# Substitutions in a nanobody against a bacterial DNA polymerase beta-like region

The target was a bacterial protein annotated as a DNA polymerase, beta-like region, possibly one domain of a longer chain.

Target sequence: MAEIAASIRNSVDLFLAAVKTSYPLTAAYLYGSYAKGTATPWSDIDLALILRTFLHDPYEDQVSLMRLAARIDDRIEPLPFTEDTFTPNNPLVYEIQRYGIPWHDESLASDKPRKISHV

Starting nanobody (VHH): QVQLVESGGGLVQAGDSLRLSCAASGRTDSSLASGWFRQALGKEREFVAVISWSGGRTYYTDSVKGRFTISRDNAKNTVYLQMNSLKPEDTAVYYCARGLLLLRRRKPPSLIPFYWGQGTQVTVSS

Folding the sequences together gives this model.
């Protein structure tokens, strides 16, 4: 499994926290070079964001997410999906589902990083 | 659901032109971009061109810039690929796709396909 540097993890966590304030985020996946362990300092941080629904449309939401990412860490390349568009008949989605790393939005604290059931 | 049907492929000589068409039927999302991919024998499918849903933005892979033009006719719900100055290396099955216009800060734009057509063969002999 690829090891992710703490600074990268912090940037992703800050970004996902910001996304959650405006977007109905249900899941996120790290993919690309960071997920494969082949990243360099210049590599993009590729994140698939699974939304319950697009707020406006896929294009406008992508643009807004890219602007948000740029304020935090401009290496972050967000790509929004919904469950309807996150299907394996798309070659990129097939790759993400097979080789991507599910990202947890919990704190970097060493406490039990488990999914918490709630209403 | 969207159905995409390509037409216009065929066998031509190097230097010739062809125009591919992609007619869409069924319910269409006005926010989706349209584009073309191609797959040469024994190779992976590769991006060729994309046009935004409004028609205001177009992007091309480097090997076709200046030779290929993507366009759309919204009244006919049809996307075109005009291919000029064809080369043998353009030989491939060409697939129409509709999906998300992929924007990247330090890489060329591309298309994330949600829907695919069946493909049309283009063969360019030397």
């Amino acid at each position: 499994m690829a090891e992710i540097a703490a600074s990268i993890r912090n940037s992703v966590d800050l970004f996902l926290a910001a996304v959650k304030t405006s977007y109905p985020l249900t899941a996120a996946y790290l993919y690309g070079s960071y997920a494969k362990g082949t990243a360099t300092p210049w590599s993009d941080i590729d994140l698939a964001l699974i939304l319950r629904t697009f707020l406006h449309d896929p294009y406008e939401d992508q643009v807004s997410l890219m602007r948000l990412a740029a304020r935090i860490d401009d290496r972050i390349e967000p790509l929004p999906f919904t469950e309807d568009t996150f299907t394996p008949n798309n070659p990129l989605v097939y790759e993400i589902q097979r080789y991507g790393i599910p990202w947890h939005d919990e704190s970097l604290a060493s406490d039990k990083p488990r999914k918490i059931s709630h209403v | 659901q969207v159905q995409l049907v390509e037409s216009g492929g065929g066998l031509v000589q190097a230097g010739d032109s062809l125009r591919l068409s992609c007619a869409a039927s069924g319910r269409t999302d006005s926010s989706l971009a349209s584009g073309w991919f191609r797959q040469a024998l024994g190779k992976e499918r590769e991006f060729v061109a994309v046009i935004s849903w409004s028609g205001g933005r177009t992007y091309y892979t480097d090997s076709v810039k200046g030779r290929f033009t993507i366009s759309r006719d919204n009244a006919k719900n049809t996307v075109y690929l005009q291919m000029n100055s064809l080369k043998p290396e353009d030989t491939a099955v060409y697939y129409c796709a509709r999906g998300l216009l992929l924007l990247r800060r330090r890489k060329p734009p591309s298309l994330i396909p949600f829907y695919w057509g069946q493909g049309t063969q283009v063969t360019v002999s030397s």

The starting design bound mainly through CDR3 in the model. Its Leu100, Leu101 and Leu103 lay against the target helix bearing Pro58, Tyr59, Gln62 and Met66, while its Arg105 and Arg106 formed salt bridges with target Glu77 and Asp44. Further along the loop, Ile112 touched target Leu79 and Phe81, and Phe114 rested on target Thr85. From the other loops, binder Leu32 met target Pro58, and binder Arg57 hydrogen-bonded to target Tyr59.

All structures and binding effects here were computed, and none was measured experimentally. Numbering runs sequentially along each chain rather than by an antibody scheme. Each variant was built on and compared with the template, meaning the best design up to that point.

## Ser31Arg and Leu101Ile

With Ser31Arg in CDR1 and Leu101Ile in CDR3, predicted binding was much stronger. Ser31 had only grazed the target, whereas the longer arginine hydrogen-bonded to the backbone of target Phe54 and His56 and leaned on Pro58. Ile101 kept the contact with target Tyr59 but lost a backbone hydrogen bond to Gln62.

The pose also shifted, bringing binder Trp53 against target Asp57. Arginine's reach was a plausible source of the gain, but neither substitution was tested alone. Both were carried forward.

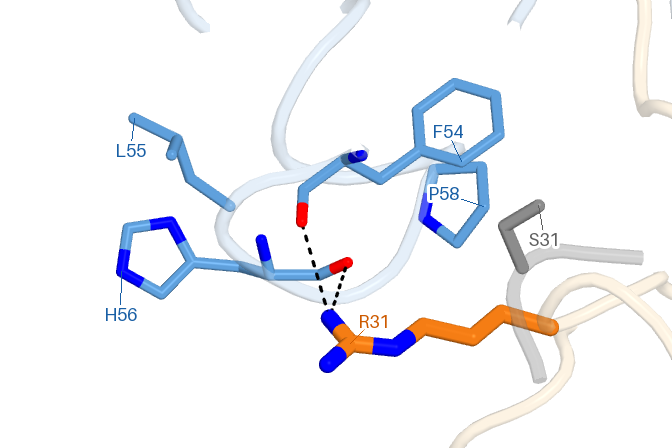
Ser31Arg near target Phe54, His56 and Pro58, with the old binder laid onto the new pose, the old side chain gray, the new one orange and target residues blue. These views use one predicted model apiece and draw its polar contacts as dashes; the description keeps to bonds found in a majority of the models.

## Arg57Gly

Arg57Gly in CDR2 was predicted to stabilize the complex. The arginine had lain against target Tyr59 and formed a salt bridge with Glu60, while glycine hardly reached Tyr59. Lost contacts do not explain a gain, though glycine may have eased crowding or suited the loop's turn. It joined the template.

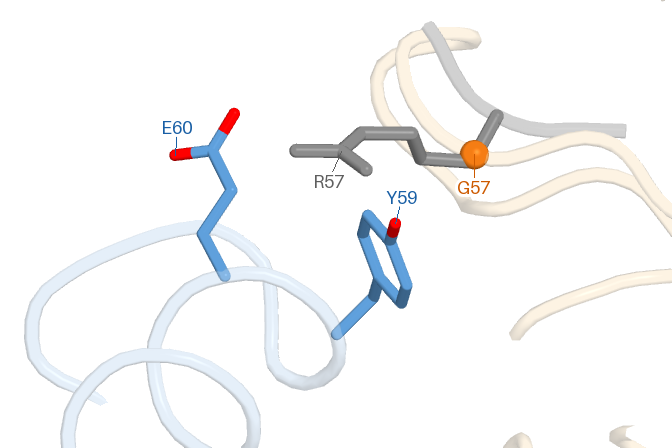
Arg57Gly beside target Tyr59 and Glu60.

## Ser52Asn and Leu102Ile

The modelled interaction got weaker with Ser52Asn in CDR2 and Leu102Ile in CDR3. Asn52 still touched target Tyr59 and added a hydrogen bond to Asp57, and Ile102 stayed on target Leu79. However, binder Ser54 no longer nestled against target Asp57, and binder Arg31 left Pro58. The new bond may have come at its neighbors' expense. The pair was dropped.

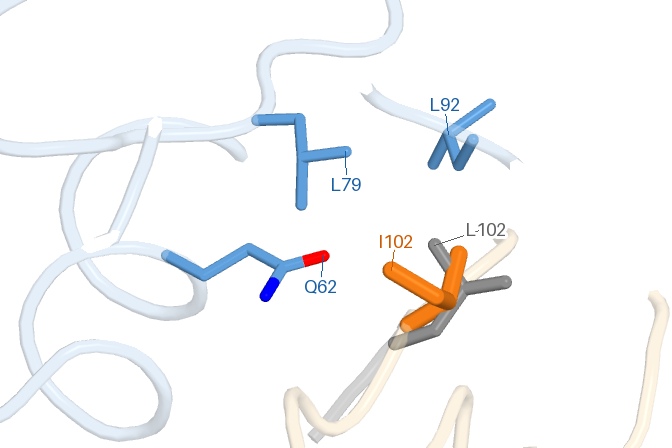
Leu102Ile with target Gln62, Leu79 and Leu92.

## Ser54Tyr

Ser54Tyr in CDR2 made the nanobody far less likely to bind, by the model. Serine had hydrogen-bonded to target Asp57 through both backbone and side chain. Tyrosine found no lasting contact, and the pose moved. Its hydroxyl sits at the end of a bulky ring, so it probably could not replace serine's short-range bond. Ser54 stayed.

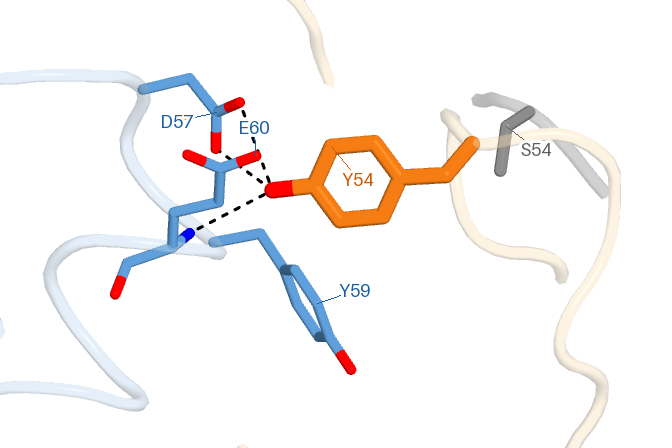
Ser54Tyr near target Asp57, Tyr59 and Glu60, with the old binder laid onto the new pose.

## Ser52Leu

On its own, Ser52Leu was predicted to destabilize the complex greatly. Serine had sat against target Tyr59, but leucine made no consistent contact, and neighboring binder Trp53 lost its backbone hydrogen bond to target Asp57. This suggested too little room for a larger side chain, so serine was retained.

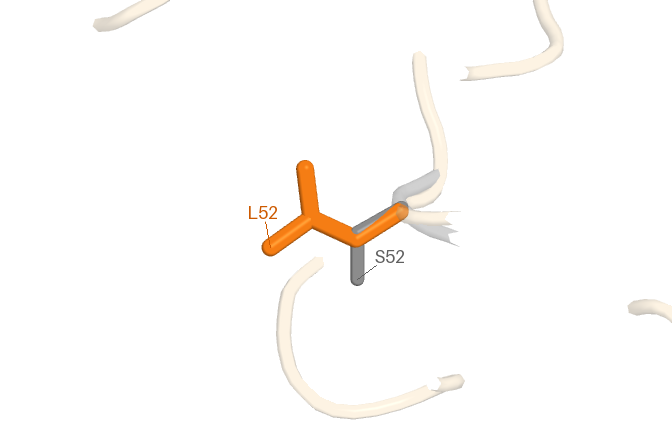
Ser52Leu, with the old binder laid onto the new pose and no target residue close enough to draw.

## Ser52Asn and Leu103Lys

Combining Ser52Asn with Leu103Lys in CDR3 left predicted binding much weaker. The model could not place this variant reliably, so its contacts were unknown. Leu103 had covered target Tyr59, Gln62 and Met66, a largely nonpolar patch that would be expected to disfavor a charge, although Asn52 could have contributed too. Neither was kept.

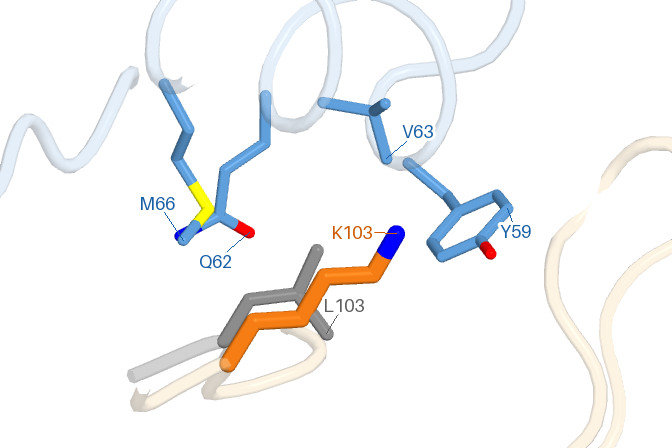
Leu103Lys near target Tyr59, Gln62, Val63 and Met66, with the variant laid onto the earlier design's pose.

## Leu103Gly

The modelled interaction became far weaker with Leu103Gly alone. The packing against target Tyr59, Gln62 and Met66 vanished, leaving only a faint touch on Glu77. The pose shifted, and binder Arg31 lost its bonds to the target backbone. Leucine appeared to anchor the loop on the helix, and it remained in the template.

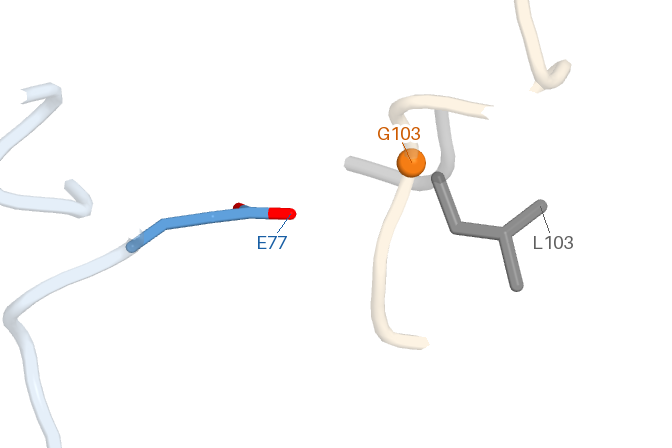
Leu103Gly near target Glu77, with the old binder laid onto the new pose.

## Leu32Asn

Leu32Asn in CDR1 was predicted to destabilize the complex. Both residues merely brushed target Thr85, but binder Leu100 came away from target Phe54, Pro58 and Phe81 and moved onto Leu79. Leu32 may therefore have acted indirectly, as a hydrophobic support for CDR3. The substitution was discarded.

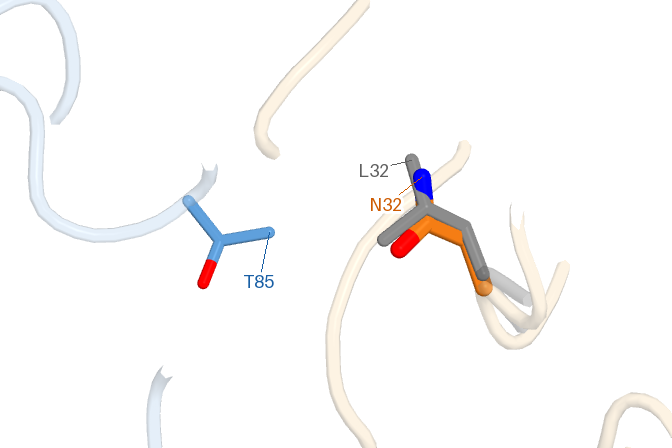
Leu32Asn beside target Thr85.

## Ser52Ile and Arg105Lys

The variant with Ser52Ile and, in CDR3, Arg105Lys was much less likely to bind, by the model. No trustworthy pose emerged. Arg105 had paired with target Glu77 and hydrogen-bonded to the backbone of Met66, Asp74 and Ile76. Lysine keeps the charge but lacks the broad guanidinium group suited to such a network. Because position 52 also grew, the loss could not be assigned to lysine. The template stood.

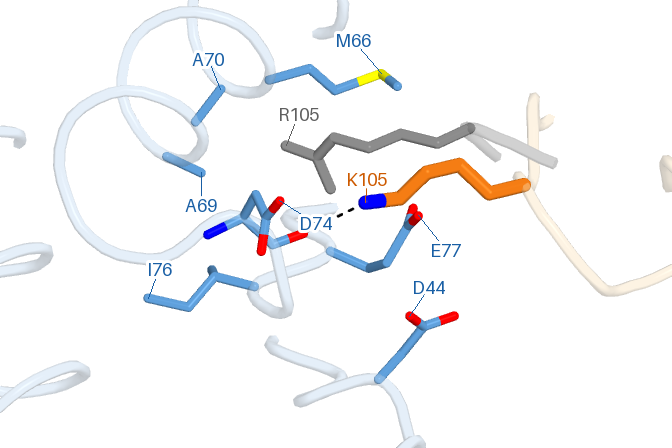
Arg105Lys among target Asp44, Met66, Asp74, Ile76 and Glu77.

## Ser52Tyr and Gly56Gln

Predicted binding fell sharply with Ser52Tyr and Gly56Gln, both in CDR2. Tyr52 still met target Tyr59, while Gln56 lost even glycine's slight contact with it. Binder Trp53 again gave up its backbone bond to target Asp57, consistent with added bulk displacing the loop. Both substitutions were left behind.

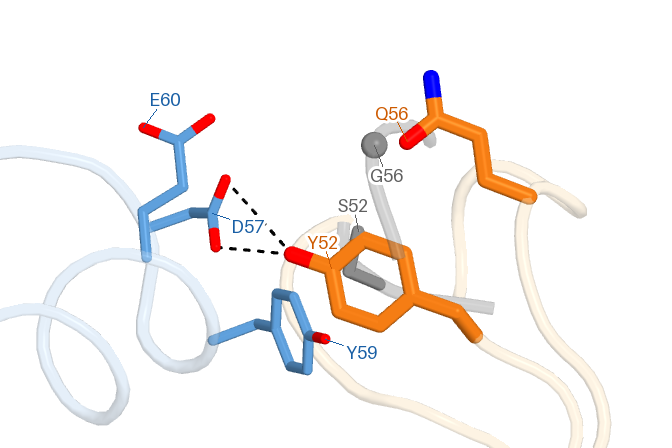
Ser52Tyr and Gly56Gln near target Asp57, Tyr59 and Glu60.

## Gly57Gln and Leu100Val

Gly57Gln in CDR2 with Leu100Val in CDR3 was predicted to destabilize the complex severely. Glutamine gained packing on target Tyr59. Leu100 had filled the space among target Phe54, Pro58, Phe81 and Thr85, whereas the shorter valine only skimmed Gln62 and Leu79. An underfilled hydrophobic site was a likely cause, though losing glycine could also have mattered. Neither advanced.

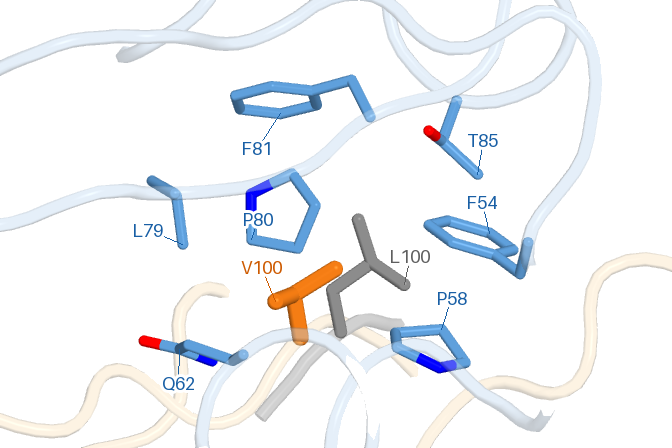
Leu100Val with target Phe54, Pro58, Gln62, Leu79, Phe81 and Thr85.

## Leu32Thr

With Leu32Thr, the modelled interaction got weaker. Threonine had no persistent target contact, and binder Leu100 lost hold of target Phe54 and Thr85. As with asparagine, a more polar residue here seemed to unsettle Leu100, so Leu32 was kept.

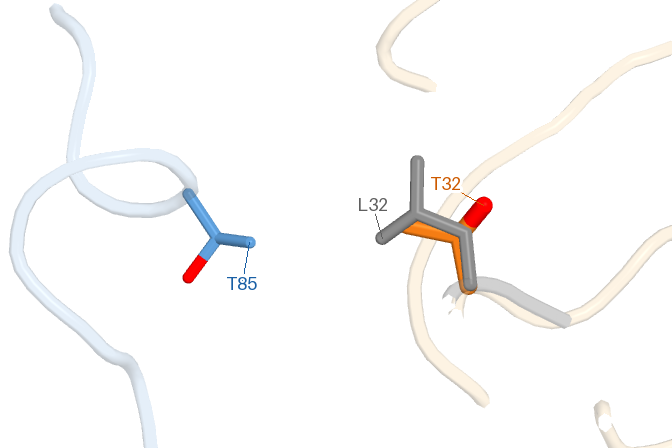
Leu32Thr near target Thr85.

## Ile112Ser and Phe114Tyr

Ile112Ser and Phe114Tyr, both in CDR3, made the nanobody more likely to bind, by the model. Position 112 traded packing on target Leu79 and Leu92 for backbone and side-chain hydrogen bonds to Asn90. Tyr114 lost the contact with target Val93 but stayed against Thr85 and Asn90, bonding its hydroxyl to the Thr85 backbone and its own backbone to Asn89. Binder Leu102 now reached target Leu92.

Hydroxyl groups plausibly suited this polar target loop, although their separate effects were unresolved. Both entered the template.

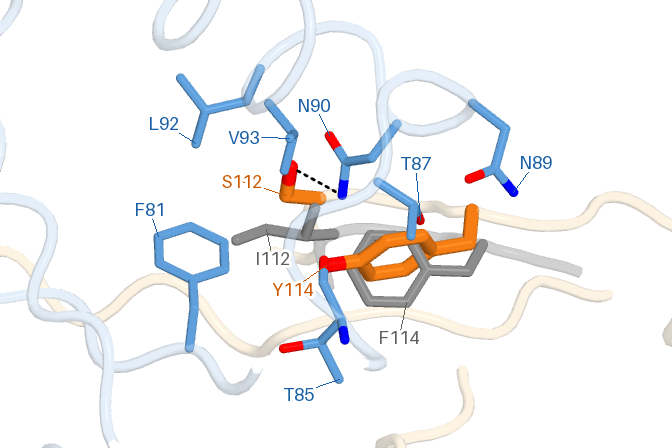
Ile112Ser and Phe114Tyr near target Thr85, Asn89, Asn90, Leu92 and Val93.

## Leu103Phe and Tyr115Gly

Predicted binding was weaker with Leu103Phe and Tyr115Gly in CDR3. Phenylalanine kept target Met66, added Val63 and made a backbone hydrogen bond to Gln62, but it no longer packed against Tyr59 or Gln62. Glycine removed Tyr115's marginal contact with target Asn89. Either a poorer fit for the ring or a floppier loop base could have been responsible. The template was unchanged.

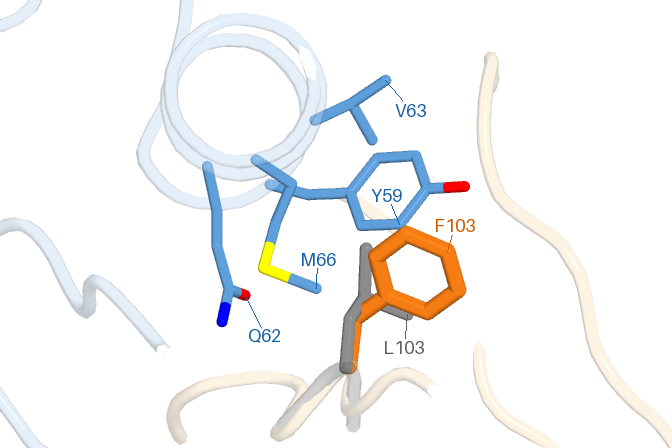
Leu103Phe against target Tyr59, Gln62, Val63 and Met66.

## Ser52Met and Tyr59Ile

The modelled interaction got much weaker with Ser52Met and Tyr59Ile in the binder's CDR2. Binder Tyr59 had packed against and hydrogen-bonded to the target's own Tyr59, which Ser52 also touched. Neither replacement held a contact, and binder Ser54 lost its backbone bond to target Asp57. Extra bulk at 52 and the missing phenol could each have contributed. The pair was set aside.

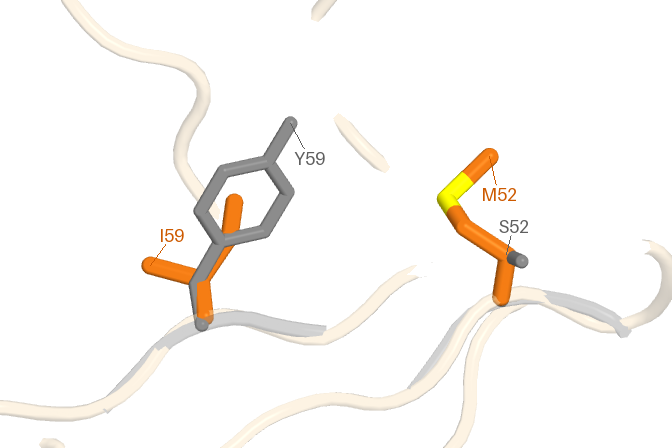
Ser52Met and Tyr59Ile, with the old binder laid onto the new pose and no target residue close enough to draw.

## The resulting design

The best design overall carried Ser31Arg, Arg57Gly, Leu101Ile, Ile112Ser and Phe114Tyr. Its predicted binding was much stronger than the starting design's, and its interface was modelled with confidence.

Final sequence: QVQLVESGGGLVQAGDSLRLSCAASGRTDSRLASGWFRQALGKEREFVAVISWSGGGTYYTDSVKGRFTISRDNAKNTVYLQMNSLKPEDTAVYYCARGLILLRRRKPPSLSPYYWGQGTQVTVSS

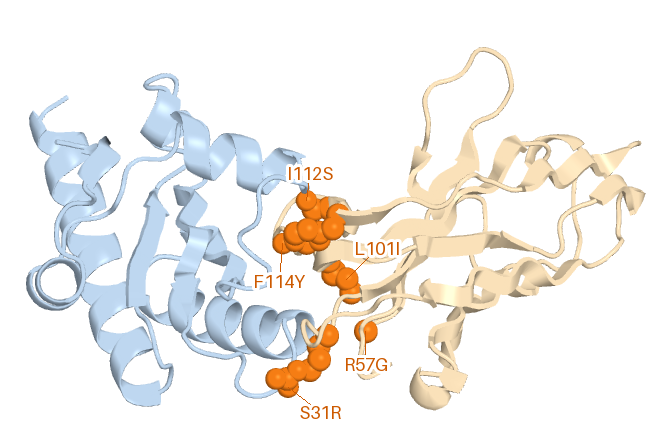
The whole final complex, with the target pale blue, the binder pale orange and side chains that differ from the start as orange spheres.

## What this target wants from a binder

The predictions favored an aliphatic CDR3 core: Leu100 on target Pro58 and Phe81, Ile101 on Tyr59, Leu102 on Leu79 and Leu92, and Leu103 across Tyr59, Gln62 and Met66. Beside it, positive charge met the target's acidic patch, with binder Arg104 pairing with Asp44 and Asp46, and Arg105 with Glu77.

At the edges, the model favored designs with hydrogen-bonding side chains. Binder Arg31 reached the target His56 backbone, Ser54 held Asp57, Tyr59 met the target's Tyr59, and Ser112 and Tyr114 engaged the loop from Thr85 to Asn90. CDR2 did best with small residues, serine at 52 and 54 and glycine at 57.

The clearest things to avoid, from single substitutions, were bulk at binder positions 52 or 54, removing the side chain at 103, and polar replacements for Leu32. Shortening Leu100 and swapping Arg105 for lysine also looked unfavorable in the predictions, but each was tried only alongside another substitution.